# Fitting a nanobody to the surface loops of SorB

How does one protein grip another where there are so few side chains to hold? That was the problem posed by SorB, the cytochrome subunit of a sulfite dehydrogenase from Pseudomonadota. The site was mostly loop, with glycines and exposed peptide groups lying among hydrophobic and charged residues. Every structure here was modelled, and each effect on binding came from a calculation rather than an experiment.

The target sequence: MKKYLVAAVSVFVFSTQAYAQEQGRELFLTGAKPIACAVCHTLADAGSAGAIGPDLDELKPGKEQILKVMKEGMGAMPSFAQTMSDEERDAVATYVSSVAGQ

The starting nanobody: QVQLVESGGGLVQAGGSLRLSCAASGFTGRVTDMAWYRQAPGKEREWVAAIIVKNDETRYADSVKGRFTISRDNAKNTVYLQMNSLKPEDTAVYYCNVVEQLTPPYIDEYWGQGTQVTVSA

Computed backbone of the complex, before any changes:
């Protein structure tokens, strides 16, 4: 009578969404170049109160709109296409779109 | 009706200068910032420079820092781009961009039709 021990391997799946949100928040507050988003924008989840740009809790921008504006710029908001990677811009856009207006 | 009229483009030799103007009119809200963009053939439109109306703070893309200067005059709603030490890589259609704040949270942006800048080697 052959007995097989099946080892239960608990695989903790790290959520890439949680990592991206943490990275996005850090970039929003201090890490984004040439200028941190928090300098110009109000976003309550981040604790920012910048008033140069739109209040993001009122605007409630979608992820696609945020990515477009970050890549192209808008008025005094510069383009981040040459100063941030695609991954970094995606992390910021994911963060902002998920928390704005909450 | 909002109108943006760019002027000052043209053909210039490398090392030369041009001054672009954008006369903006017809706003019912407050103009908050004004900017210049450019689009070279086969490339995406890129942000070049901006001025914040509230305090005249200026910002520049790295590719133009030290060569280009954005300004606006006291008459309001007219923005300039002084382009010095021009390079063939600066060849593009240059667009004026103006941002208007309406009743919060609404903002609008407007684009001019563009003015061609051609820098020959």
């Amino acid at each position: 009578m052959k007995k097989y021990l099946v080892a239960a391997v608990s695989v903790f799946v790290f959520s890439t969404q949680a990592y991206a949100q943490e990275q996005g928040r850090e970039l929003f507050l201090t890490g984004a170049k040439p200028i941190a988003c928090a300098v110009c924008h109000t976003l309550a989840d981040a604790g920012s109160a910048g008033a140069i740009g739109p209040d993001l809790d009122e605007l409630k921008p979608g992820k696609e709109q945020i990515l477009k504006v970050m890549k192209e710029g808008m008025g005094a908001m510069p383009s981040f296409a040459q100063t941030m990677s695609d991954e970094e811009r995606d992390a910021v856009a994911t963060y902002v779109s998920s928390v704005a207006g909450q | 009706q909002v109108q943006l009229v760019e002027s000052g483009g043209g053909l210039v030799q490398a090392g030369g200068s041009l001054r672009l103007s954008c006369a903006a009119s017809g706003f019912t809200g407050r103009v908050t910032d004004m900017a210049w963009y450019r689009q070279a053939p086969g490339k995406e439109r890129e942000w070049v420079a901006a001025i914040i109306v509230k305090n005249d703070e200026t910002r520049y893309a790295d590719s133009v820092k030290g060569r280009f200067t954005i300004s606006r005059d006291n008459a309001k709603n007219t923005v300039y781009l002084q382009m010095n030490s021009l390079k063939p890589e600066d060849t593009a259609v240059y667009y004026c961009n103006v941002v208007e704040q309406l009743t919060p949270p609404y903002i609008d942006e407007y684009w001019g039709q563009g003015t061609q800048v051609t820098v020959s080697a």

Numbering runs sequentially along each chain, without an antibody scheme. At the outset, the binder's CDR1, CDR2 and framework lay against the target's G73–P78 loop, while CDR3 met that loop at M74 and G75. Each candidate was built from the incumbent, the best design so far, and compared with it.

## 1. D33→F and P105→N

We began with the binder's D33, in CDR1, which lay against target G75 and A76 and hydrogen-bonded to the A76 backbone. P105, in CDR3, grazed target E58 and L59. Put simply, D33→F with P105→N was predicted to make the binder stick far less tightly. No reliable pose emerged. A phenyl ring cannot replace that hydrogen bond, but either substitution could have been responsible.

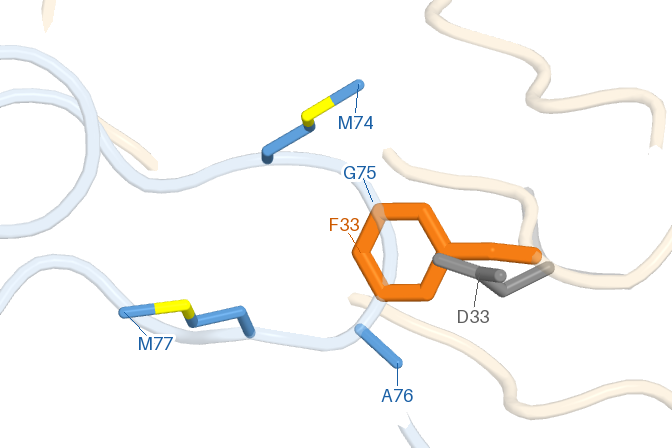
D33→F is overlaid on the earlier pose beside target M74–M77, with the old side chain gray, the new one orange and the target blue. The close-ups each come from a single predicted structure, whose polar contacts are dashed; the discussion ignores those that don't recur across predictions.

## 2. D33→K and A50→T

This candidate changed both D33 and CDR2's A50, which also touched target A76. The computed outcome was a greatly destabilized complex. Again the model could not place the binder with confidence. Lysine reversed the charge and threonine added polar bulk, so both may have suited that loop poorly.

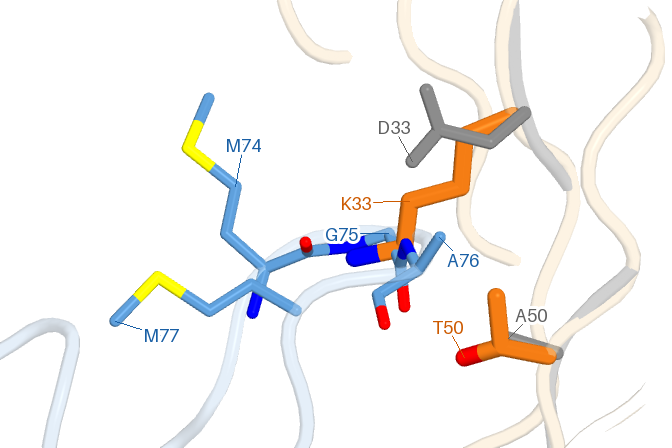
D33→K and A50→T are overlaid on the earlier pose beside target M74–M77.

## 3. A50→V and R59→L

Both substitutions fell in CDR2, where A50 touched target A76 and R59 brushed target I35. Under this pair, the predicted interface became neither stronger nor weaker, and the starting design stayed.

Yet the pose moved. V50 still met A76, and L59 reached target I52. The binder's R30 formed a salt bridge with target E58, P104 met target L59, and P105 made a backbone hydrogen bond with target Q65. Meanwhile, binder D33 lost A76 and binder A35 lost G75. The gains and losses apparently cancelled.

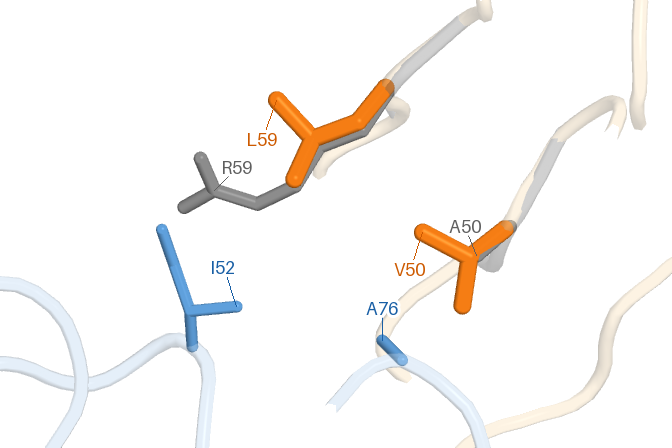
A50→V and R59→L appear with target I52 and A76, the old binder overlaid on the new pose.

## 4. V99→Q and P105→T

In CDR3, V99 rested on target M74, and P105 skimmed target E58 and L59. Checked in silico, V99→Q with P105→T looked like a downgrade. The pose became uncertain. A polar amide may be a poor neighbour for methionine, although the threonine could have contributed.

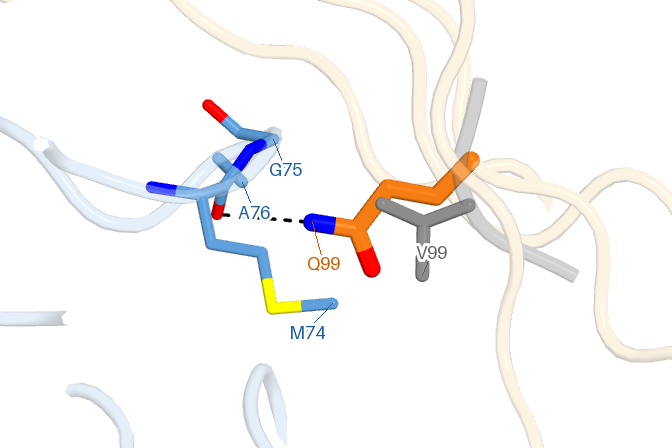
V99→Q is shown with target M74, G75 and A76.

## 5. Q101→R

The binder's Q101, also in CDR3, had no consistent contact with the target. Against the incumbent, Q101→R was predicted to give a better binder, and it was carried forward. The arginine only brushed target G53 and P54, too little to explain the gain. Its positive charge might have helped at a site containing the acidic E58.

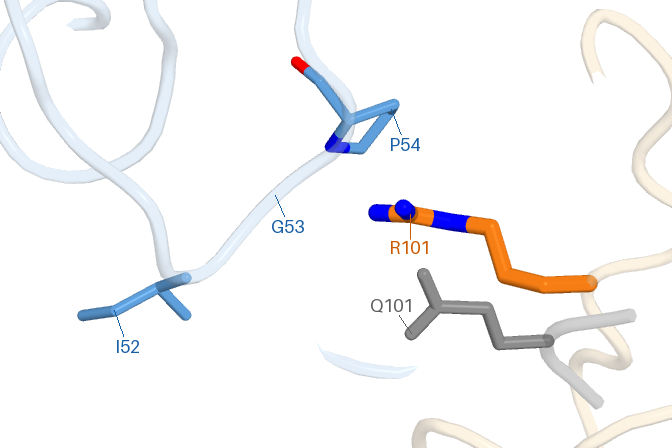
Q101→R is shown with target I52, G53 and P54.

## 6. D33→A and P104→S

Here the residues replaced were D33, bonded to the target's A76 backbone, and CDR3's P104, which leaned on target E58. In plain terms, the modelled binder held on far less tightly. There was no dependable pose to inspect. Losing the hydrogen bond was a plausible cause, but removing proline could also have loosened CDR3.

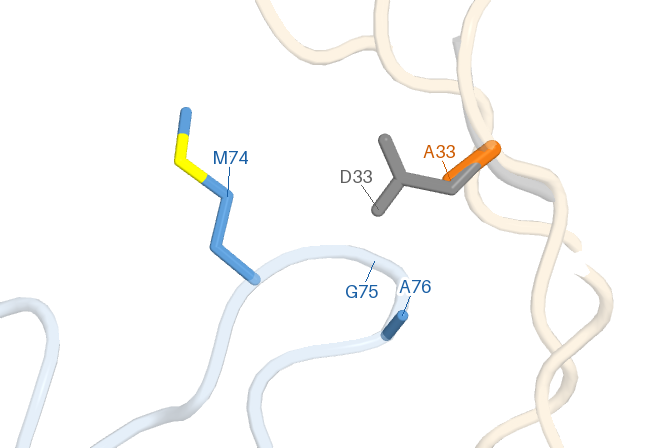
D33→A is overlaid on the earlier pose beside target M74, G75 and A76.

## 7. P104→G

Now P104 changed alone, giving up the ring that lay against target E58. The predicted outcome was an essentially unchanged complex, so the incumbent remained. Glycine scarcely reached E58, and the binder's I107 slipped off target P54. Neither contact seemed to matter much, which cast more suspicion on D33→A in the previous candidate.

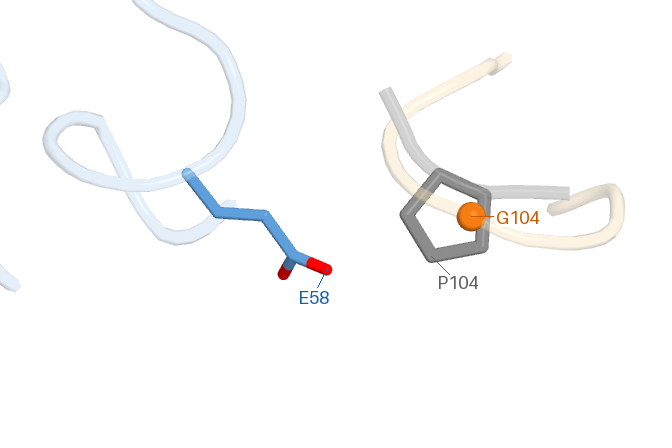
P104→G is shown with target E58.

## 8. P104→K

The same proline beside target E58 next became lysine. Under P104→K, the computed interface was about as strong as before, and proline stayed. Lysine did form a salt bridge with E58, but such a pair may barely repay the cost of displacing water. With glycine also tolerated, this position appeared permissive.

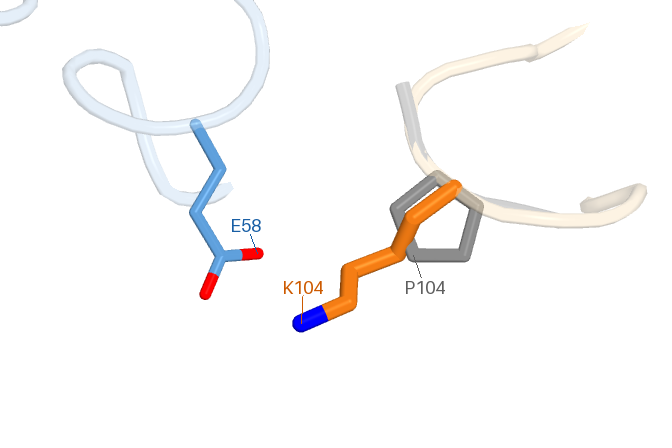
P104→K is shown with target E58.

## 9. P105→R and E109→D

In the incumbent's CDR3, P105 sat against target L59 and E109 against target M74. Checked in silico, P105→R with E109→D looked like a large upgrade, and both were kept.

R105 hydrogen-bonded to the L59 backbone and lay along target K60, despite their like charges. The shorter D109 still touched M74. Elsewhere, binder R101 gained a salt bridge with target E58, R59 met target I52, and I107 traded target P54 for M74. CDR3 seemed to have settled into a better fit, though neither substitution could claim the credit alone.

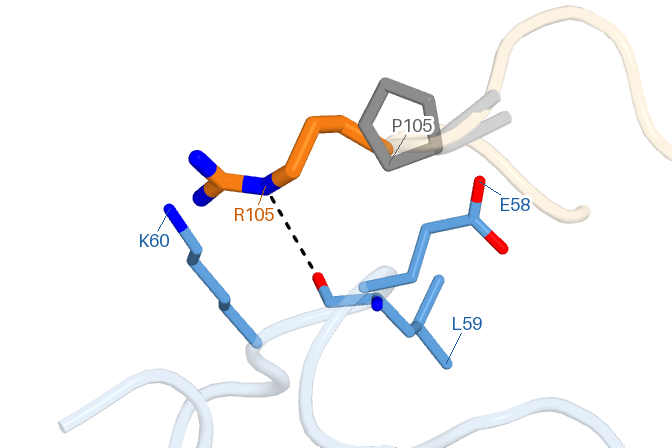
P105→R is shown with target E58, L59 and K60.

## 10. D33→I

This time D33, still bonded to the target's A76 backbone, changed by itself. Compared with the incumbent, D33→I was predicted to leave a far poorer binder.

Isoleucine touched target G75 and A76, while binder W47 gained A76 and I107 regained P54. However, the binder's I52 parted from the target's I52, and R105 lost its bond to target L59. Hydrophobic contact apparently could not substitute for a polar partner to the backbone.

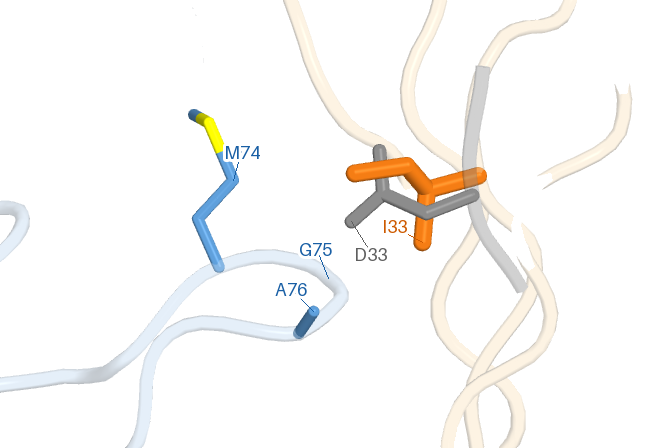
D33→I is shown with target M74, G75 and A76.

## 11. D33→M and D109→M

Two binder aspartates became methionines: D33, at the target's A76 backbone, and D109, against target M74. Simply stated, the pair was expected to make the binder stick much less tightly.

M33 spread across target I52, G75 and A76, and M109 across E72, G73 and M74. But the hydrogen bonds from positions 33 and 105 were gone. Broader contact seemed poor compensation, although the two substitutions' effects could not be separated.

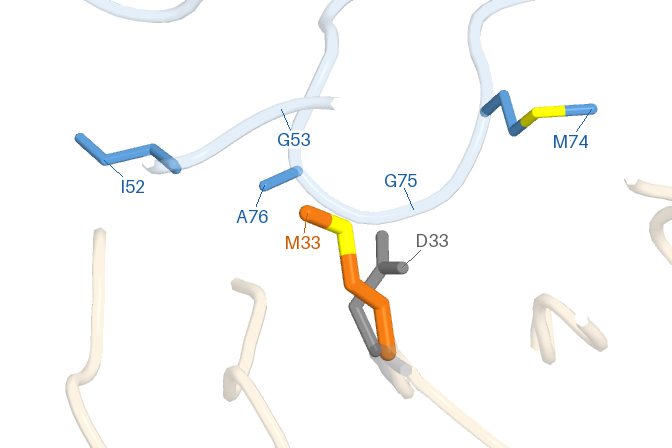
D33→M is shown with target I52, G53, M74, G75 and A76.

## 12. D33→G

D33→G removed the side chain that bonded to target A76 altogether. The modelled outcome was a less stable complex. G33 made no lasting contact, binder W47 touched A76, and R105 again lost its bond to target L59. Since glycine adds no bulk, crowding alone could not explain the losses at this position. The aspartate itself seemed to contribute.

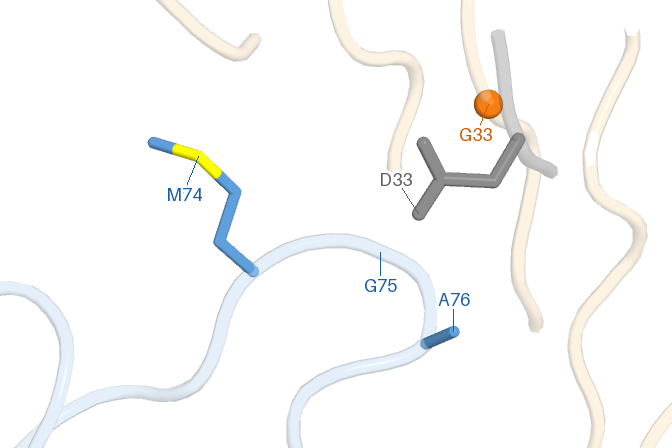
D33→G is shown with target M74, G75 and A76.

## 13. R59→K and R101→K

Two binder arginines became lysines: R59, lying against target I52, and R101, paired with target E58. Under these substitutions, the predicted interface became weaker.

K101 kept the salt bridge, but K59 only grazed I52. Binder R105 lost its bond to target L59, and I107 moved from M74 back to P54. Charge was evidently not the whole story; arginine's longer reach and flat tip may have mattered at either position.

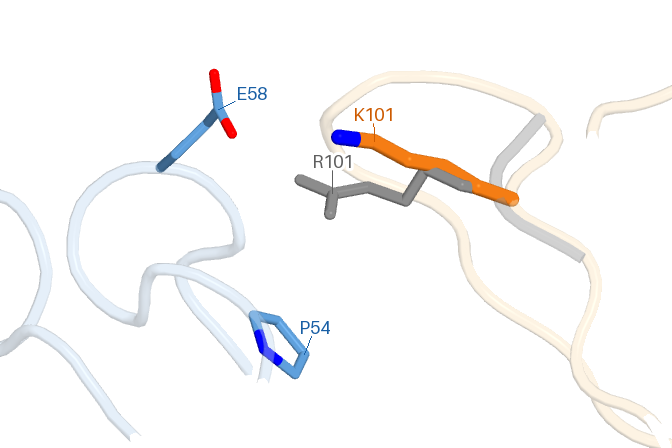
R101→K is shown with target P54 and E58.

## 14. E57→M and T103→S

CDR2's E57 lightly touched target I52, while CDR3's T103 had no stable contact. Checked in silico, E57→M with T103→S looked like an upgrade, and this candidate became the incumbent.

M57 settled onto I52 as binder R59 left it, and S103 stayed clear of the target. Replacing a carboxylate with a flexible hydrophobic chain beside isoleucine was the likelier explanation, but it was never tested alone.

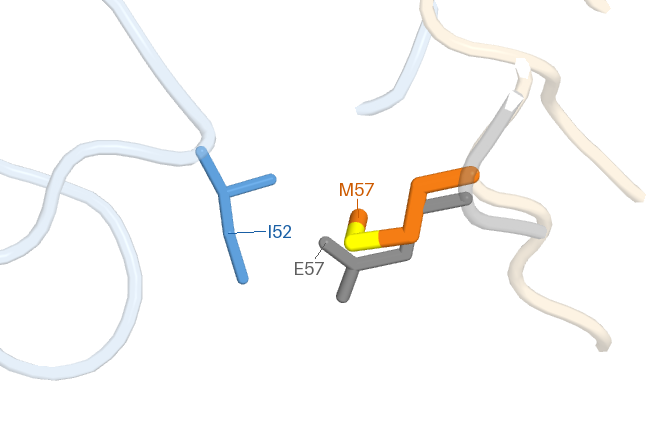
E57→M is shown with target I52.

## 15. R101→G

R101→G stripped away the binder side chain that formed a salt bridge with target E58. Set against the incumbent, this candidate was predicted to be a poorer binder. G101 had no steady partner, and binder R105 came away from target K60. The arginine probably supplied both electrostatic attraction and support for the surrounding loop.

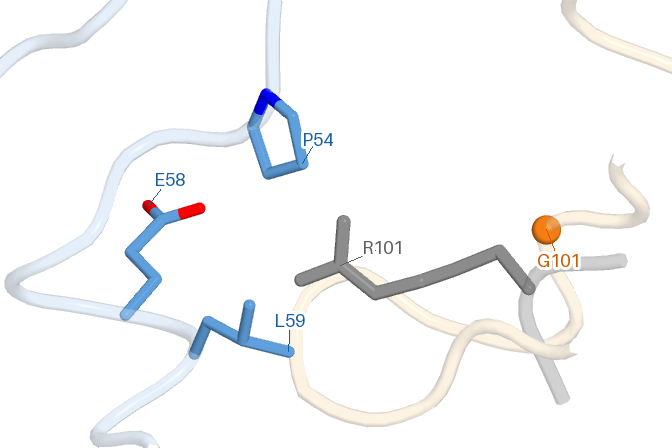
R101→G is shown with target P54, E58 and L59.

## 16. V99→F and D108→N

In CDR3, V99 sat on target M74, which D108 only skimmed. Put simply, V99→F with D108→N made the binder stick far less tightly in the model. No trustworthy pose was found. Together with the earlier glutamine, this suggested a snug space suited to valine, but both candidates carried a second substitution.

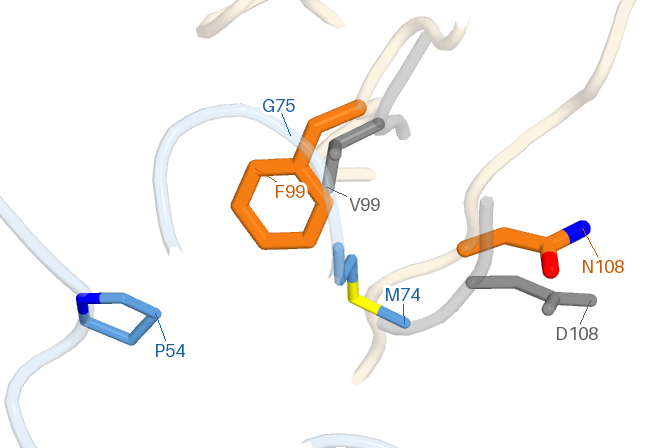
V99→F and D108→N are shown with target P54, M74 and G75.

## 17. D33→S and Y106→F

The binder's D33 still bonded to the target's A76 backbone, and CDR3's Y106 brushed target L59. The computed outcome of D33→S with Y106→F was a destabilized complex, so neither was kept. F106 brushed L59 much as tyrosine had, while S33 made only glancing contact with G75 and A76. Serine was probably too short to keep the hydrogen bond, though Y106→F may have shared in the loss.

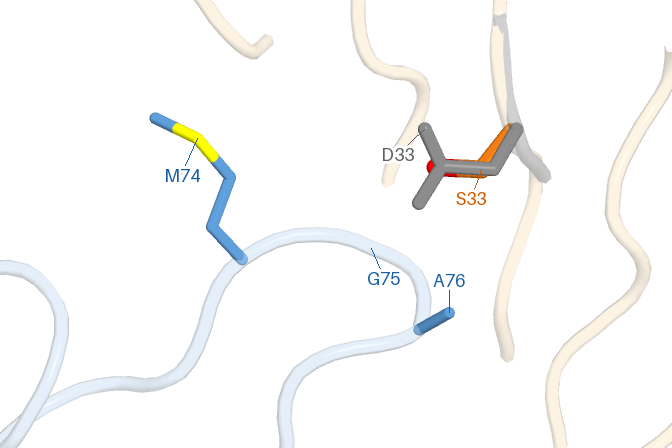
D33→S is shown with target M74, G75 and A76.

## What this target wanted

The best design was candidate 14, carrying E57→M, Q101→R, T103→S, P105→R and E109→D. Its interface was modelled with confidence, and it was predicted to bind far better than the start.

The final sequence: QVQLVESGGGLVQAGGSLRLSCAASGFTGRVTDMAWYRQAPGKEREWVAAIIVKNDMTRYADSVKGRFTISRDNAKNTVYLQMNSLKPEDTAVYYCNVVERLSPRYIDDYWGQGTQVTVSA

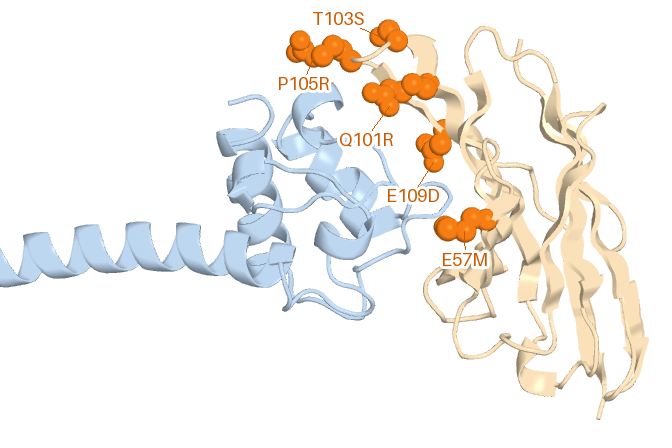
The final complex has the target in pale blue, the binder in pale orange and the substituted side chains as orange spheres.

Above all, the predictions favored polar partners for the backbone of the target's M74–M77 stretch. Binder D33 bonded to A76, W47 and N97 to G75, and Y37 to M74, G75 and M77. Of these, only D33 was varied, and every candidate replacing it fared worse. The small A35 and A50 sat close against the same loop.

Around that core, the models favored compact hydrophobic contact with target M74, from binder V99 and I107, with D109 alongside. Methionine at binder position 57 suited target I52. Arginine at 101 paired with target E58, and arginine at 105, introduced together with D109, lay along target K60. Position 104 tolerated proline, glycine or lysine.

The predictions argued against replacing D33, removing the arginine at 101, or exchanging both R59 and R101 for lysine, and more tentatively against a large or polar residue at 99. They gave no automatic reward for an extra salt bridge or broader contact, and they favored designs that kept the target's exposed backbone hydrogen-bonded.